Mutating a helical minibinder against an AraC effector-binding domain

The target was an AraC effector-binding domain-containing protein from Bacillaceae, possibly represented here by a single domain.

Target sequence: MEKVDPITISGVTEIRKKKLVGFRVVCEDMAGYGQVIPKASMVLDRRKGEIKNLVEPVKLIGAFKAAETCEEDDGYWVCYEVESFEDIPDGMASLTVPEETYAVLHFRGHASEIYSVYEHLHQWIEENGYNRSPEKWTLEIYSKWTETEDRLDLCDPIH

Its binding site spanned helices and strands rich in aromatic and other nonpolar side chains, with charged residues among them. The binder had 80 residues in three helices.

Starting binder sequence: MKSLSELIQEYYSLMEELSNSSDKKEQKKLMKKIEKVLKEMRELLAKEKDPDSEDSKLVKYILMFGGSVLEMFKKFDGNQ

Predicted structure:
């Protein structure tokens, strides 16, 4: 009775341009990212009310480039989506993620399992004849977090 | 047995070890240890009576971003 995975890959999807406001996190190493991203997310949640023109329903969005990139694109952005940029709060940054083609994985499970989820998505991409575009923005879109399940979409840019 | 604060420190220590590792077998062992700590964090958080404590909130986000940080690890490992 092998059967239902907690993941669903919806295949290839066009995701429209997104305007993001939040914190840009840049660290020297992975240990830094592991410490700073969660703390920045706590601050963002606390300061959510300062952000104008939030897209509803509000979803936490992570954005990063998996490949080595220019200095201004380096880092991890933890953000909310906005309809338009207006009066960006002190210490926050804006990011425009252009419209792109993605392979999208819908995950329902516990966040502690996410690292293996990327492996599944990458395997699907290869098996279906696509190539990852790691020089473009990877998106992580969180729609729900509860004691019993987390819901997120992992969006890997492809061609 | 362990507190949320102790698990947070254990997570940070393992992340530092992983960040400094260049051996793939060691990296896999460290990732498994990190996964175990994240699981213990989730279990303890479910029993936590003060979900608004700073440690509880921090653990929630550590659990949320654990996979993202590991995926970004590939960026650093590929150049070293």
């Amino acid at each position: 009775m092998e059967k239902v995975d907690p993941i669903t890959i919806s295949g290839v999807t066009e995701i429209r341009k997104k305007k993001l406001v939040g914190f840009r996190v840049v660290c020297e190493d992975m240990a830094g990212y592991g410490q700073v991203i969660p703390k920045a997310s706590m601050v963002l949640d606390r300061r959510k009310g300062e952000i104008k023109n939030l897209v509803e329903p509000v979803k936490l969005i992570g954005a990063f480039k998996a490949a080595e990139t220019c200095e201004e694109d380096d880092g991890y952005w933890v953000c909310y989506e906005v309809e338009s940029f207006e009066d960006i709060p002190d210490g926050m940054a804006s990011l425009t993620v252009p419209e792109e083609t993605y392979a999208v994985l819908h995950f329902r499970g516990h966040a502690s399992e996410i690292y293996s989820v990327y492996e599944h998505l990458h395997q699907w991409i290869e098996e279906n004849g696509y190539n990852r575009s790691p020089e473009k923005w990877t998106l992580e879109i969180y729609s729900k977090w509860t004691e019993t399940e987390d819901r997120l979409d992992l969006c890997d840019p492809i061609h | 047995m362990k507190s949320l604060s102790e698990l947070i420190q254990e997570y940070y220590s393992l992340m530092e070890e992983l960040s400094n590792s260049s051996d793939k077998k060691e990296q896999k062992k460290l990732m498994k240890k990190i996964e175990k700590v994240l699981k213990e964090m989730r279990e303890l958080l479910a029993k936590e009576k003060d979900p608004d404590s700073e440690d509880s909130k921090l653990v929630k986000y550590i659990l949320m971003f654990g996979g993202s940080v590991l995926e970004m690890f590939k960026k650093f490992d590929g150049n070293q």

Initially, binder helix 3 supplied most of the interface, lying against target Tyr33, Pro38, Tyr76, Tyr142 and Trp145. Helix 1 met target Met30 and Ala31, while helix 2 met target His110, Ser112 and Tyr115. All structures were computed, and every outcome reflects a model's score for the predicted interface rather than a measurement.

Trial 1. Met64Leu, in binder helix 3, raised computed binding over the starting design and became the running best. Leucine kept the backbone hydrogen bond to target Tyr142 and the packing against Tyr142 and Trp145, while trading target Leu60 for Asp150. Nearby, binder Lys60 gained a salt bridge to target Asp150 and a hydrogen bond to the Thr146 backbone. The shorter, less flexible leucine may have fitted more readily beside the two rings.

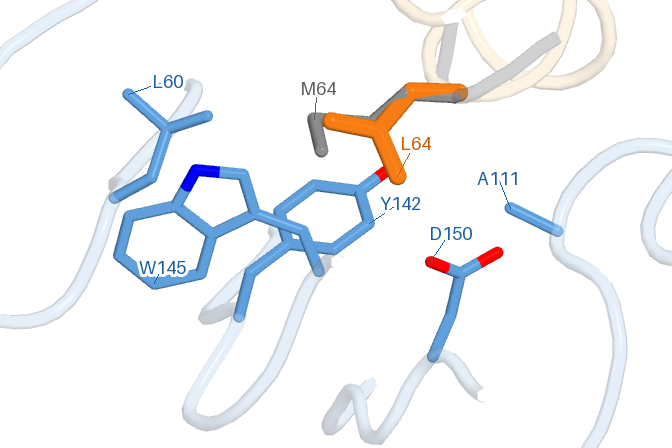
Met64Leu near target Tyr142, Trp145 and Asp150, with the old side chain gray, the new one orange and target residues blue. The close-ups each come from a single predicted structure, whose polar contacts are dashed; only those that persist from model to model count as bonds in the text.

Trial 2. Leu45Arg and Met72Phe together were predicted to be helpful, and both were carried forward. In helix 2, binder Leu45 had lacked a stable target contact, whereas arginine formed a salt bridge with target Glu147. In helix 3, Phe72 retained methionine's contacts with target Tyr33, Phe64 and Tyr76 and added Gly75. Either the charge pair or a ring set among aromatic neighbors could have accounted for the gain.

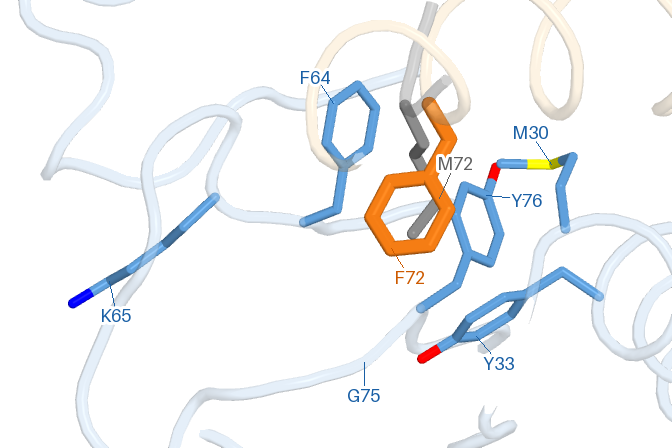
Met72Phe among target Tyr33, Phe64, Gly75 and Tyr76.

Trial 3. Tyr61Phe, in helix 3, was predicted to be harmless, scoring about level with the running best, and was not kept. The ring still lay against target Pro38, Ser41, Met42 and Asp45, but without its hydroxyl it could not hydrogen-bond to Asp45. That bond apparently contributed little.

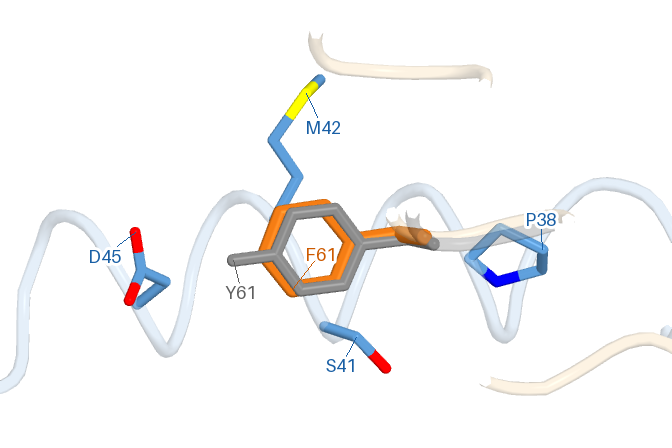
Tyr61Phe beside target Pro38, Ser41, Met42 and Asp45.

Trial 4. With Tyr11Phe, Arg42Val and Tyr61Phe, computed binding went down. Binder residue 11, in helix 1, only grazed target Gly34 in either form. In helix 2, Val42 touched target Ser112 but gave up arginine's His110 contact and Glu113 salt bridge. Binder Phe61 no longer reached target Asp45. Since Tyr61Phe alone had been neutral, the missing arginine was a plausible cause.

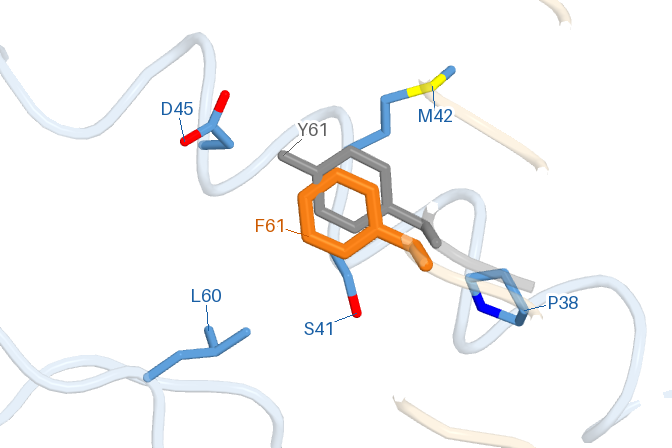
Tyr61Phe with target Pro38, Ser41, Met42, Asp45 and Leu60.

Trial 5. Tyr11Thr, Tyr61Thr and Phe76His gave a design far inferior by the score. Binder Thr11 had no lasting target contact. Thr61 hydrogen-bonded to the target Pro38 backbone but lost Ser41 and Asp45. Late in helix 3, His76 left target Met30 and Tyr33 and merely brushed Asp74. Replacing three large rings with smaller, polar groups probably removed too much packing.

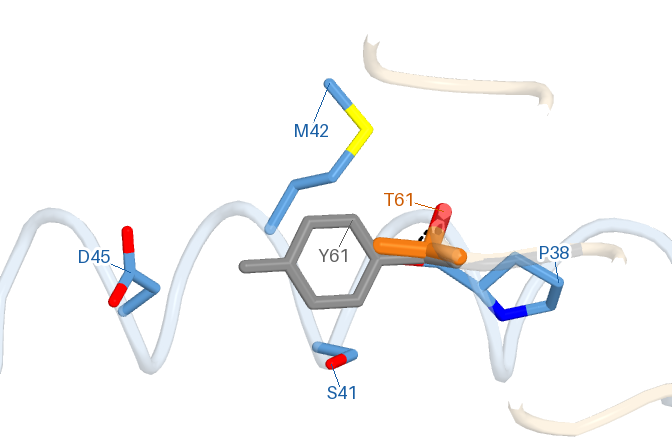
Tyr61Thr near target Pro38, Ser41, Met42 and Asp45.

Trial 6. Ser19Phe with Arg42Leu was predicted to be very harmful. In helix 1, binder Ser19 had touched target Met30 and Ala31 and hydrogen-bonded to the Met30 backbone; phenylalanine kept only Ala31. Binder Leu42 stayed against target His110 but could not pair with Glu113. Both mutations sacrificed a polar interaction without finding a new partner, which may explain the drop.

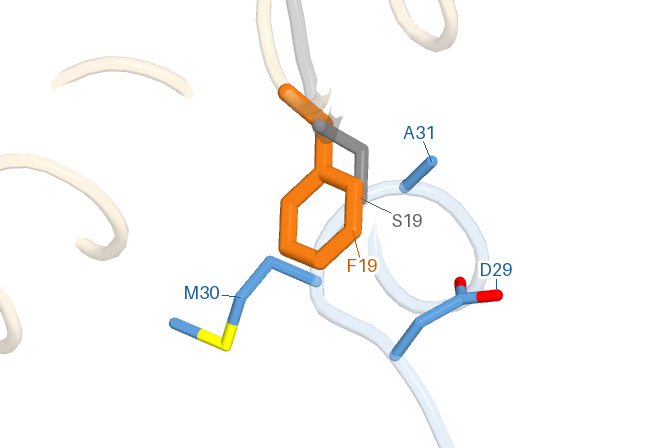
Ser19Phe beside target Asp29, Met30 and Ala31.

Trial 7. Arg42Lys and Leu64Phe sent computed binding sharply down. Although still positive, binder Lys42 lost the salt bridge to target Glu113. Binder Phe64 kept leucine's partners and added target Leu60, while binder Tyr61 parted from target Asp45. The larger ring may have displaced its neighbors, though its effect could not be separated from that of the lysine.

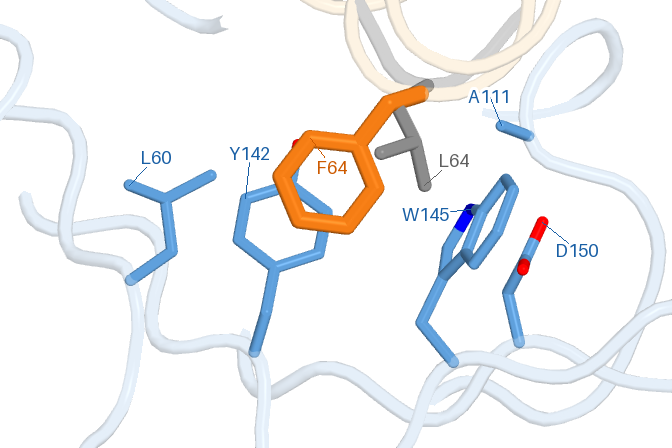
Leu64Phe among target Leu60, Tyr142 and Trp145.

Trial 8. The pair Tyr61Phe and Leu64Met was inferior to the running best by the score. Binder Phe61 lost the hydrogen bond to target Asp45, and Met64 touched target Tyr142 and Trp145 just as leucine had. Binder Val69 slipped off target Ile37. Read alongside trials 1 and 3, this suggested a preference for leucine at position 64 that its own contacts did not explain.

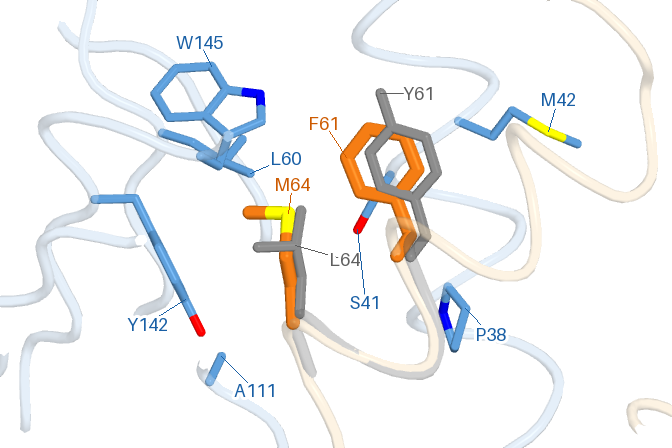
Tyr61Phe and Leu64Met with target Pro38, Met42, Tyr142 and Trp145.

Trial 9. Computed binding fell steeply with Ile62Trp and Leu70Val, both in helix 3. Binder Trp62 remained on target Pro38 and added a hydrogen bond to the Gly34 backbone, and binder Val70 still met target Tyr115. However, binder Glu16 and Ser19 lost target Ala31, and binder Val69 lost target Ile37. Tryptophan's bulk may have shifted the helices, or the shorter valine may have covered its tyrosine partner less well.

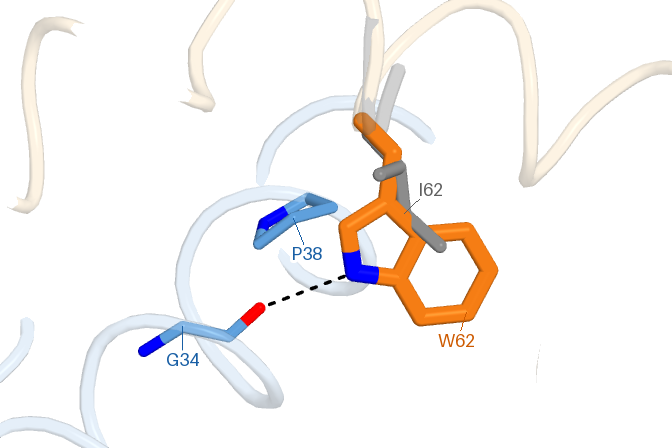
Ile62Trp next to target Gly34 and Pro38.

Trial 10. Lys60Gly and Phe65Ile, also in helix 3, were predicted to be harmful. Binder Phe65 had occupied a pocket formed by target Ile37, Ser41, Leu60, Tyr76, Val78 and Tyr142; isoleucine reached only Ile37. Glycine removed a glancing contact with target Trp145. An underfilled pocket seemed the likelier cause, although glycine also tends to destabilize helices.

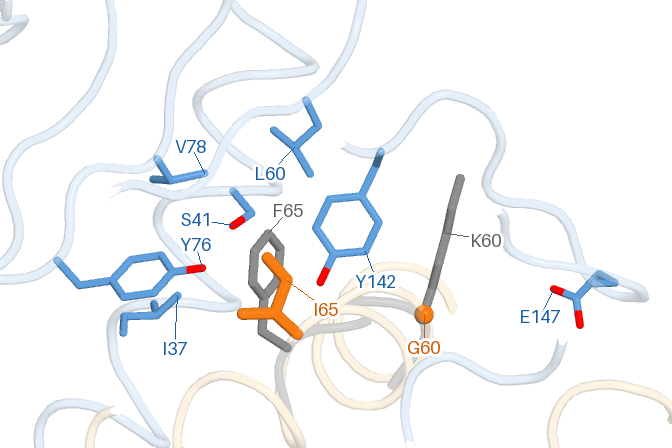
Phe65Ile and Lys60Gly with target Ile37, Leu60, Tyr76, Val78 and Tyr142.

Trial 11. Ser19Ile, Glu35Met and Glu54Ile lowered computed binding. Binder Ile19 lay against target Asp29, Met30 and Ala31 but lacked serine's hydrogen bond. In helix 2, Met35 touched target Glu113, where glutamate had skimmed Tyr115. In helix 3, Ile54 lost a faint contact with target Met42. The added hydrophobic groups apparently found little to bury against at these peripheral positions.

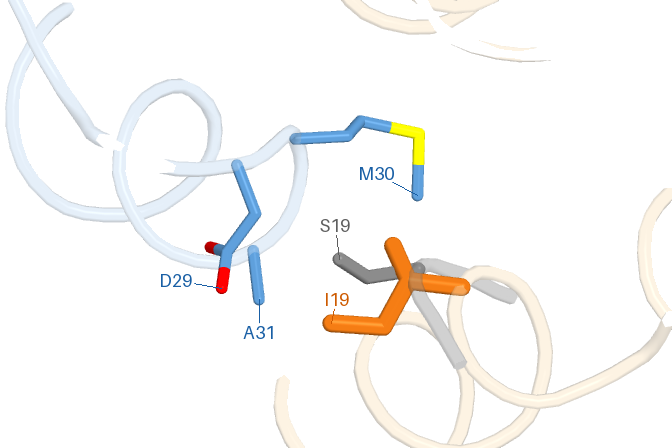
Ser19Ile alongside target Asp29, Met30 and Ala31.

Trial 12. Leu18Val with Lys29Arg proved superior by the score, and both entered the running best. In helix 1, Val18 reached target Met30, which leucine had not steadily touched in the preceding design. Binder Tyr11 and Met15 settled against target Gly34, with Tyr11 hydrogen-bonding to its backbone, while binder Glu16 and Ser19 lost packing. Binder residue 29, in helix 2, had no stable target contact before or after. A repositioning of helix 1 may have helped, but neither mutation was tested alone.

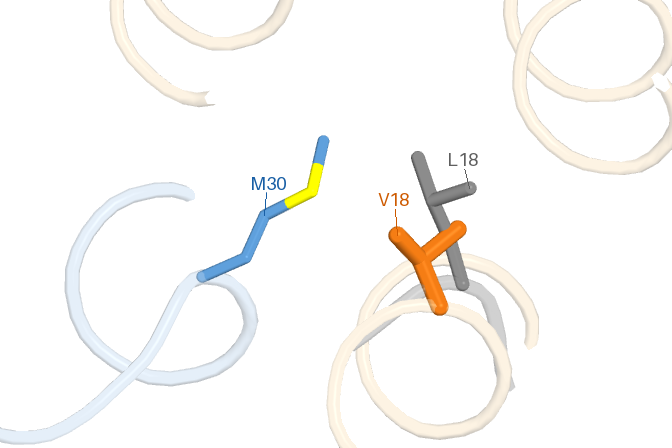
Leu18Val near target Met30.

Trial 13. Tyr61Phe and Leu64Met, repeated on the new running best, were predicted to be strongly harmful. Both residues kept their packing partners, and the hydrogen bond to target Asp45 again disappeared. This time binder Tyr11 and Met15 also lost their new hold on target Gly34, which might explain why the penalty exceeded that of trial 8.

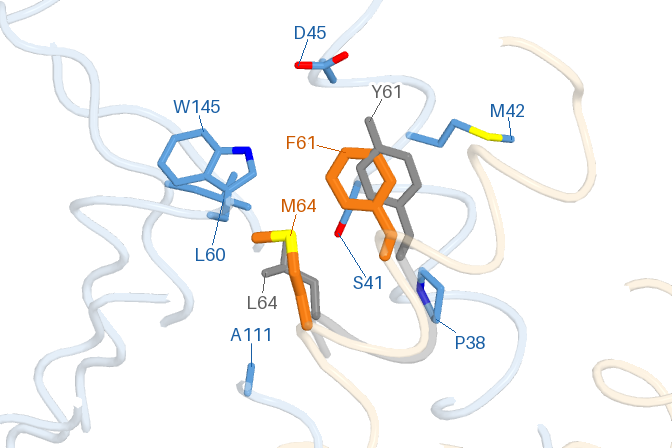
Tyr61Phe and Leu64Met near target Pro38, Met42, Asp45 and Trp145.

Trial 14. Ile62Glu and Asn79Phe left computed binding essentially unchanged and were not retained. Binder Glu62 still rested on target Pro38, presumably through the nonpolar part of its side chain. In the binder's tail, Phe79 reached target Met30, whereas asparagine had grazed Glu68. Meanwhile binder Val18 lost target Met30 and binder Tyr11 lost target Gly34, so gains and losses may have cancelled.

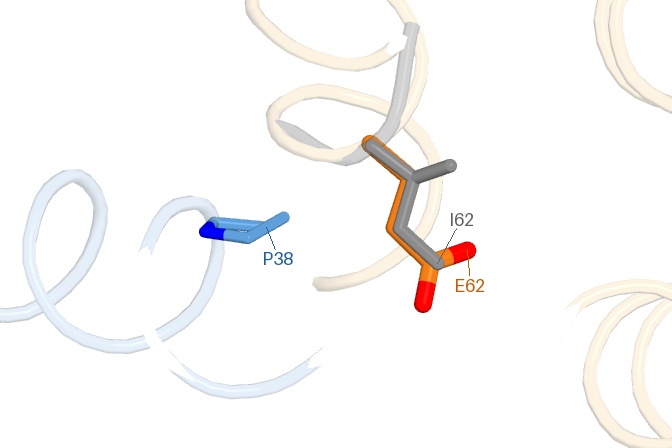
Ile62Glu beside target Pro38.

Trial 15. Met31Ile, Tyr61Phe and Phe73Leu made computed binding go up, and all three were carried forward. In helix 2, Ile31 kept target Tyr115 but released Met30. In helix 3, Leu73 kept target Met30 and added Tyr33, while binder Phe61 preserved its packing without the hydrogen bond. Binder Glu16 and Ser19 regained target Ala31, though binder Met15 and Val18 lost target Met30. Given the earlier neutrality of Tyr61Phe, repacking around that methionine was a reasonable but unproven explanation.

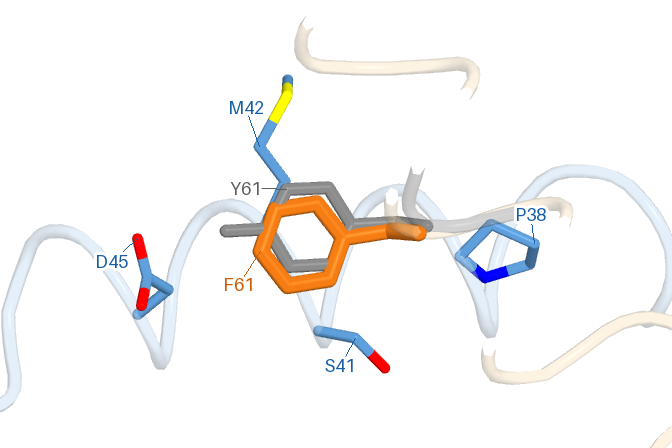
Tyr61Phe against target Pro38, Ser41, Met42 and Asp45.

Trial 16. Leu58Glu plus Leu64His was markedly inferior by the score. Binder residue 58, in helix 3, stayed at the fringe of target Lys39 and Met42. Binder His64 retained target Trp145 and the backbone hydrogen bond to Tyr142, but neither it nor binder Phe65 packed against that tyrosine any longer. Binder Tyr11 also left target Gly34. A polar ring seemed a poor substitute for leucine here.

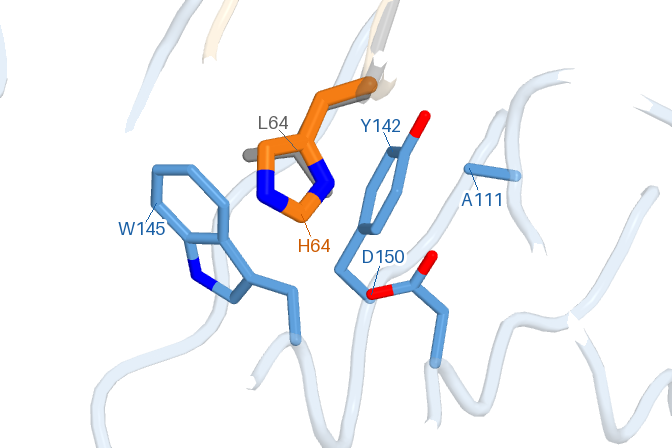
Leu64His among target Ala111, Tyr142, Trp145 and Asp150.

Trial 17. Ser19Lys and Leu64Trp brought a large fall in computed binding. Binder Lys19 gained a salt bridge with target Asp29, and binder Trp64 touched target Thr146 and hydrogen-bonded to Asp150. Yet binder residues 64 and 65 again lost their packing against target Tyr142. The new polar interactions apparently could not compensate for a disturbed hydrophobic center.

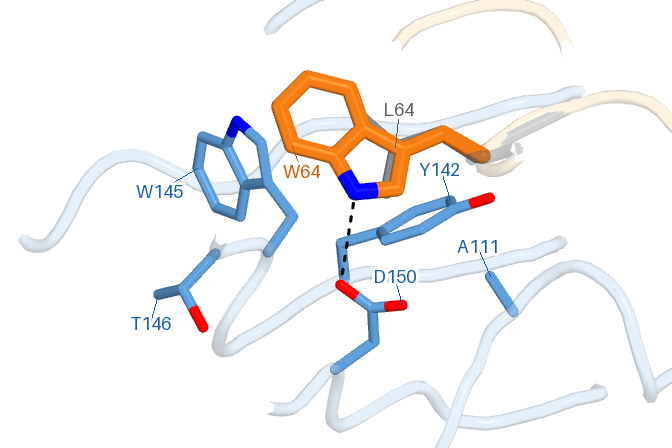
Leu64Trp with target Tyr142, Trp145, Thr146 and Asp150.

Trial 18. Ser19Ile combined with Phe65Leu was predicted to be harmful. Binder Ile19 touched target Met30 and Ala31, as serine had. Binder Leu65 held target Ile37 and Tyr142 but lost Ser41, Leu60, Tyr76 and Val78, and binder Tyr11 and Val69 came away from target Gly34. As in trial 10, an aliphatic side chain probably filled too little of the pocket.

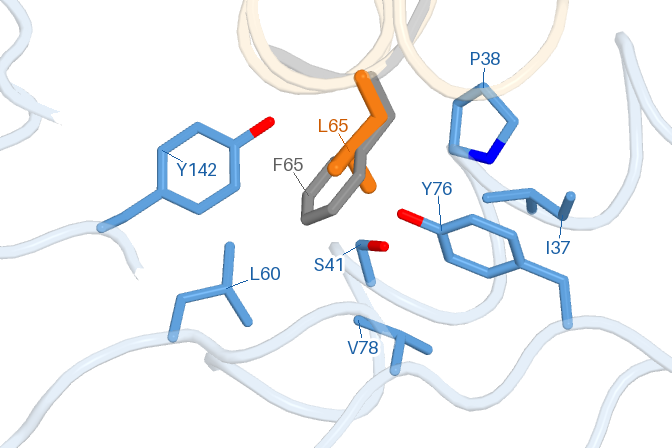
Phe65Leu amid target Ile37, Ser41, Leu60, Tyr76, Val78 and Tyr142.

The overall best design came from trial 15 and was far superior to the start by the score, with a confidently predicted interface. It carried Leu18Val, Lys29Arg, Met31Ile, Leu45Arg, Tyr61Phe, Met64Leu, Met72Phe and Phe73Leu.

Final binder sequence: MKSLSELIQEYYSLMEEVSNSSDKKEQKRLIKKIEKVLKEMRELRAKEKDPDSEDSKLVKFILLFGGSVLEFLKKFDGNQ

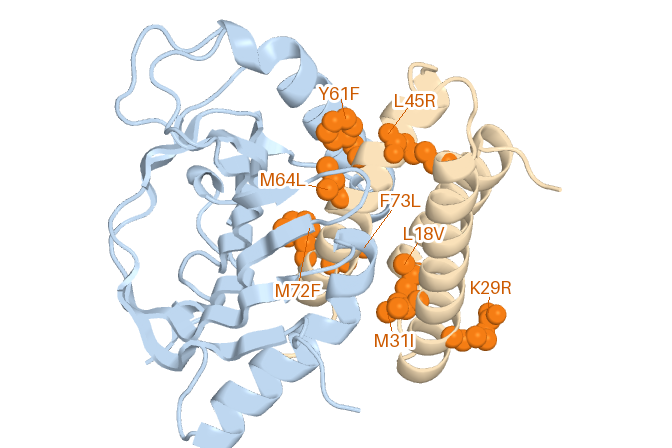
The final complex, with the target pale blue, the binder pale orange and side chains that differ from the start as orange spheres.

The predictions favored a closely fitted hydrophobic face on binder helix 3. This meant phenylalanine at 65 in the pocket between target Ile37 and Tyr142, leucine at 64 against target Tyr142 and Trp145, and either phenylalanine or tyrosine at 61 over target Pro38 and Met42. Of the retained mutations, only Met64Leu was shown to improve the score alone. Binder Phe72, Leu73 and Phe76 extended this face across the region around target Tyr33.

Polar residues complemented that packing in the best model. Binder Ser68 hydrogen-bonded to target Glu140 and binder Tyr11 to the target Gly34 backbone, while binder Arg42, Arg45 and Lys75 met target His110, Glu147 and Asp74, respectively.

The predictions disfavored methionine or aromatic rings at binder position 64, aliphatic residues at 65, larger replacements for Ser19 and any tested substitute for Arg42. They also went against designs with small polar groups at 61 and 76, or tryptophan at 62 with valine at 70. Most of these warnings rested on combined mutations, but together they suggested that preserving the fit of the central side chains mattered more than adding bulk or extra polar bonds.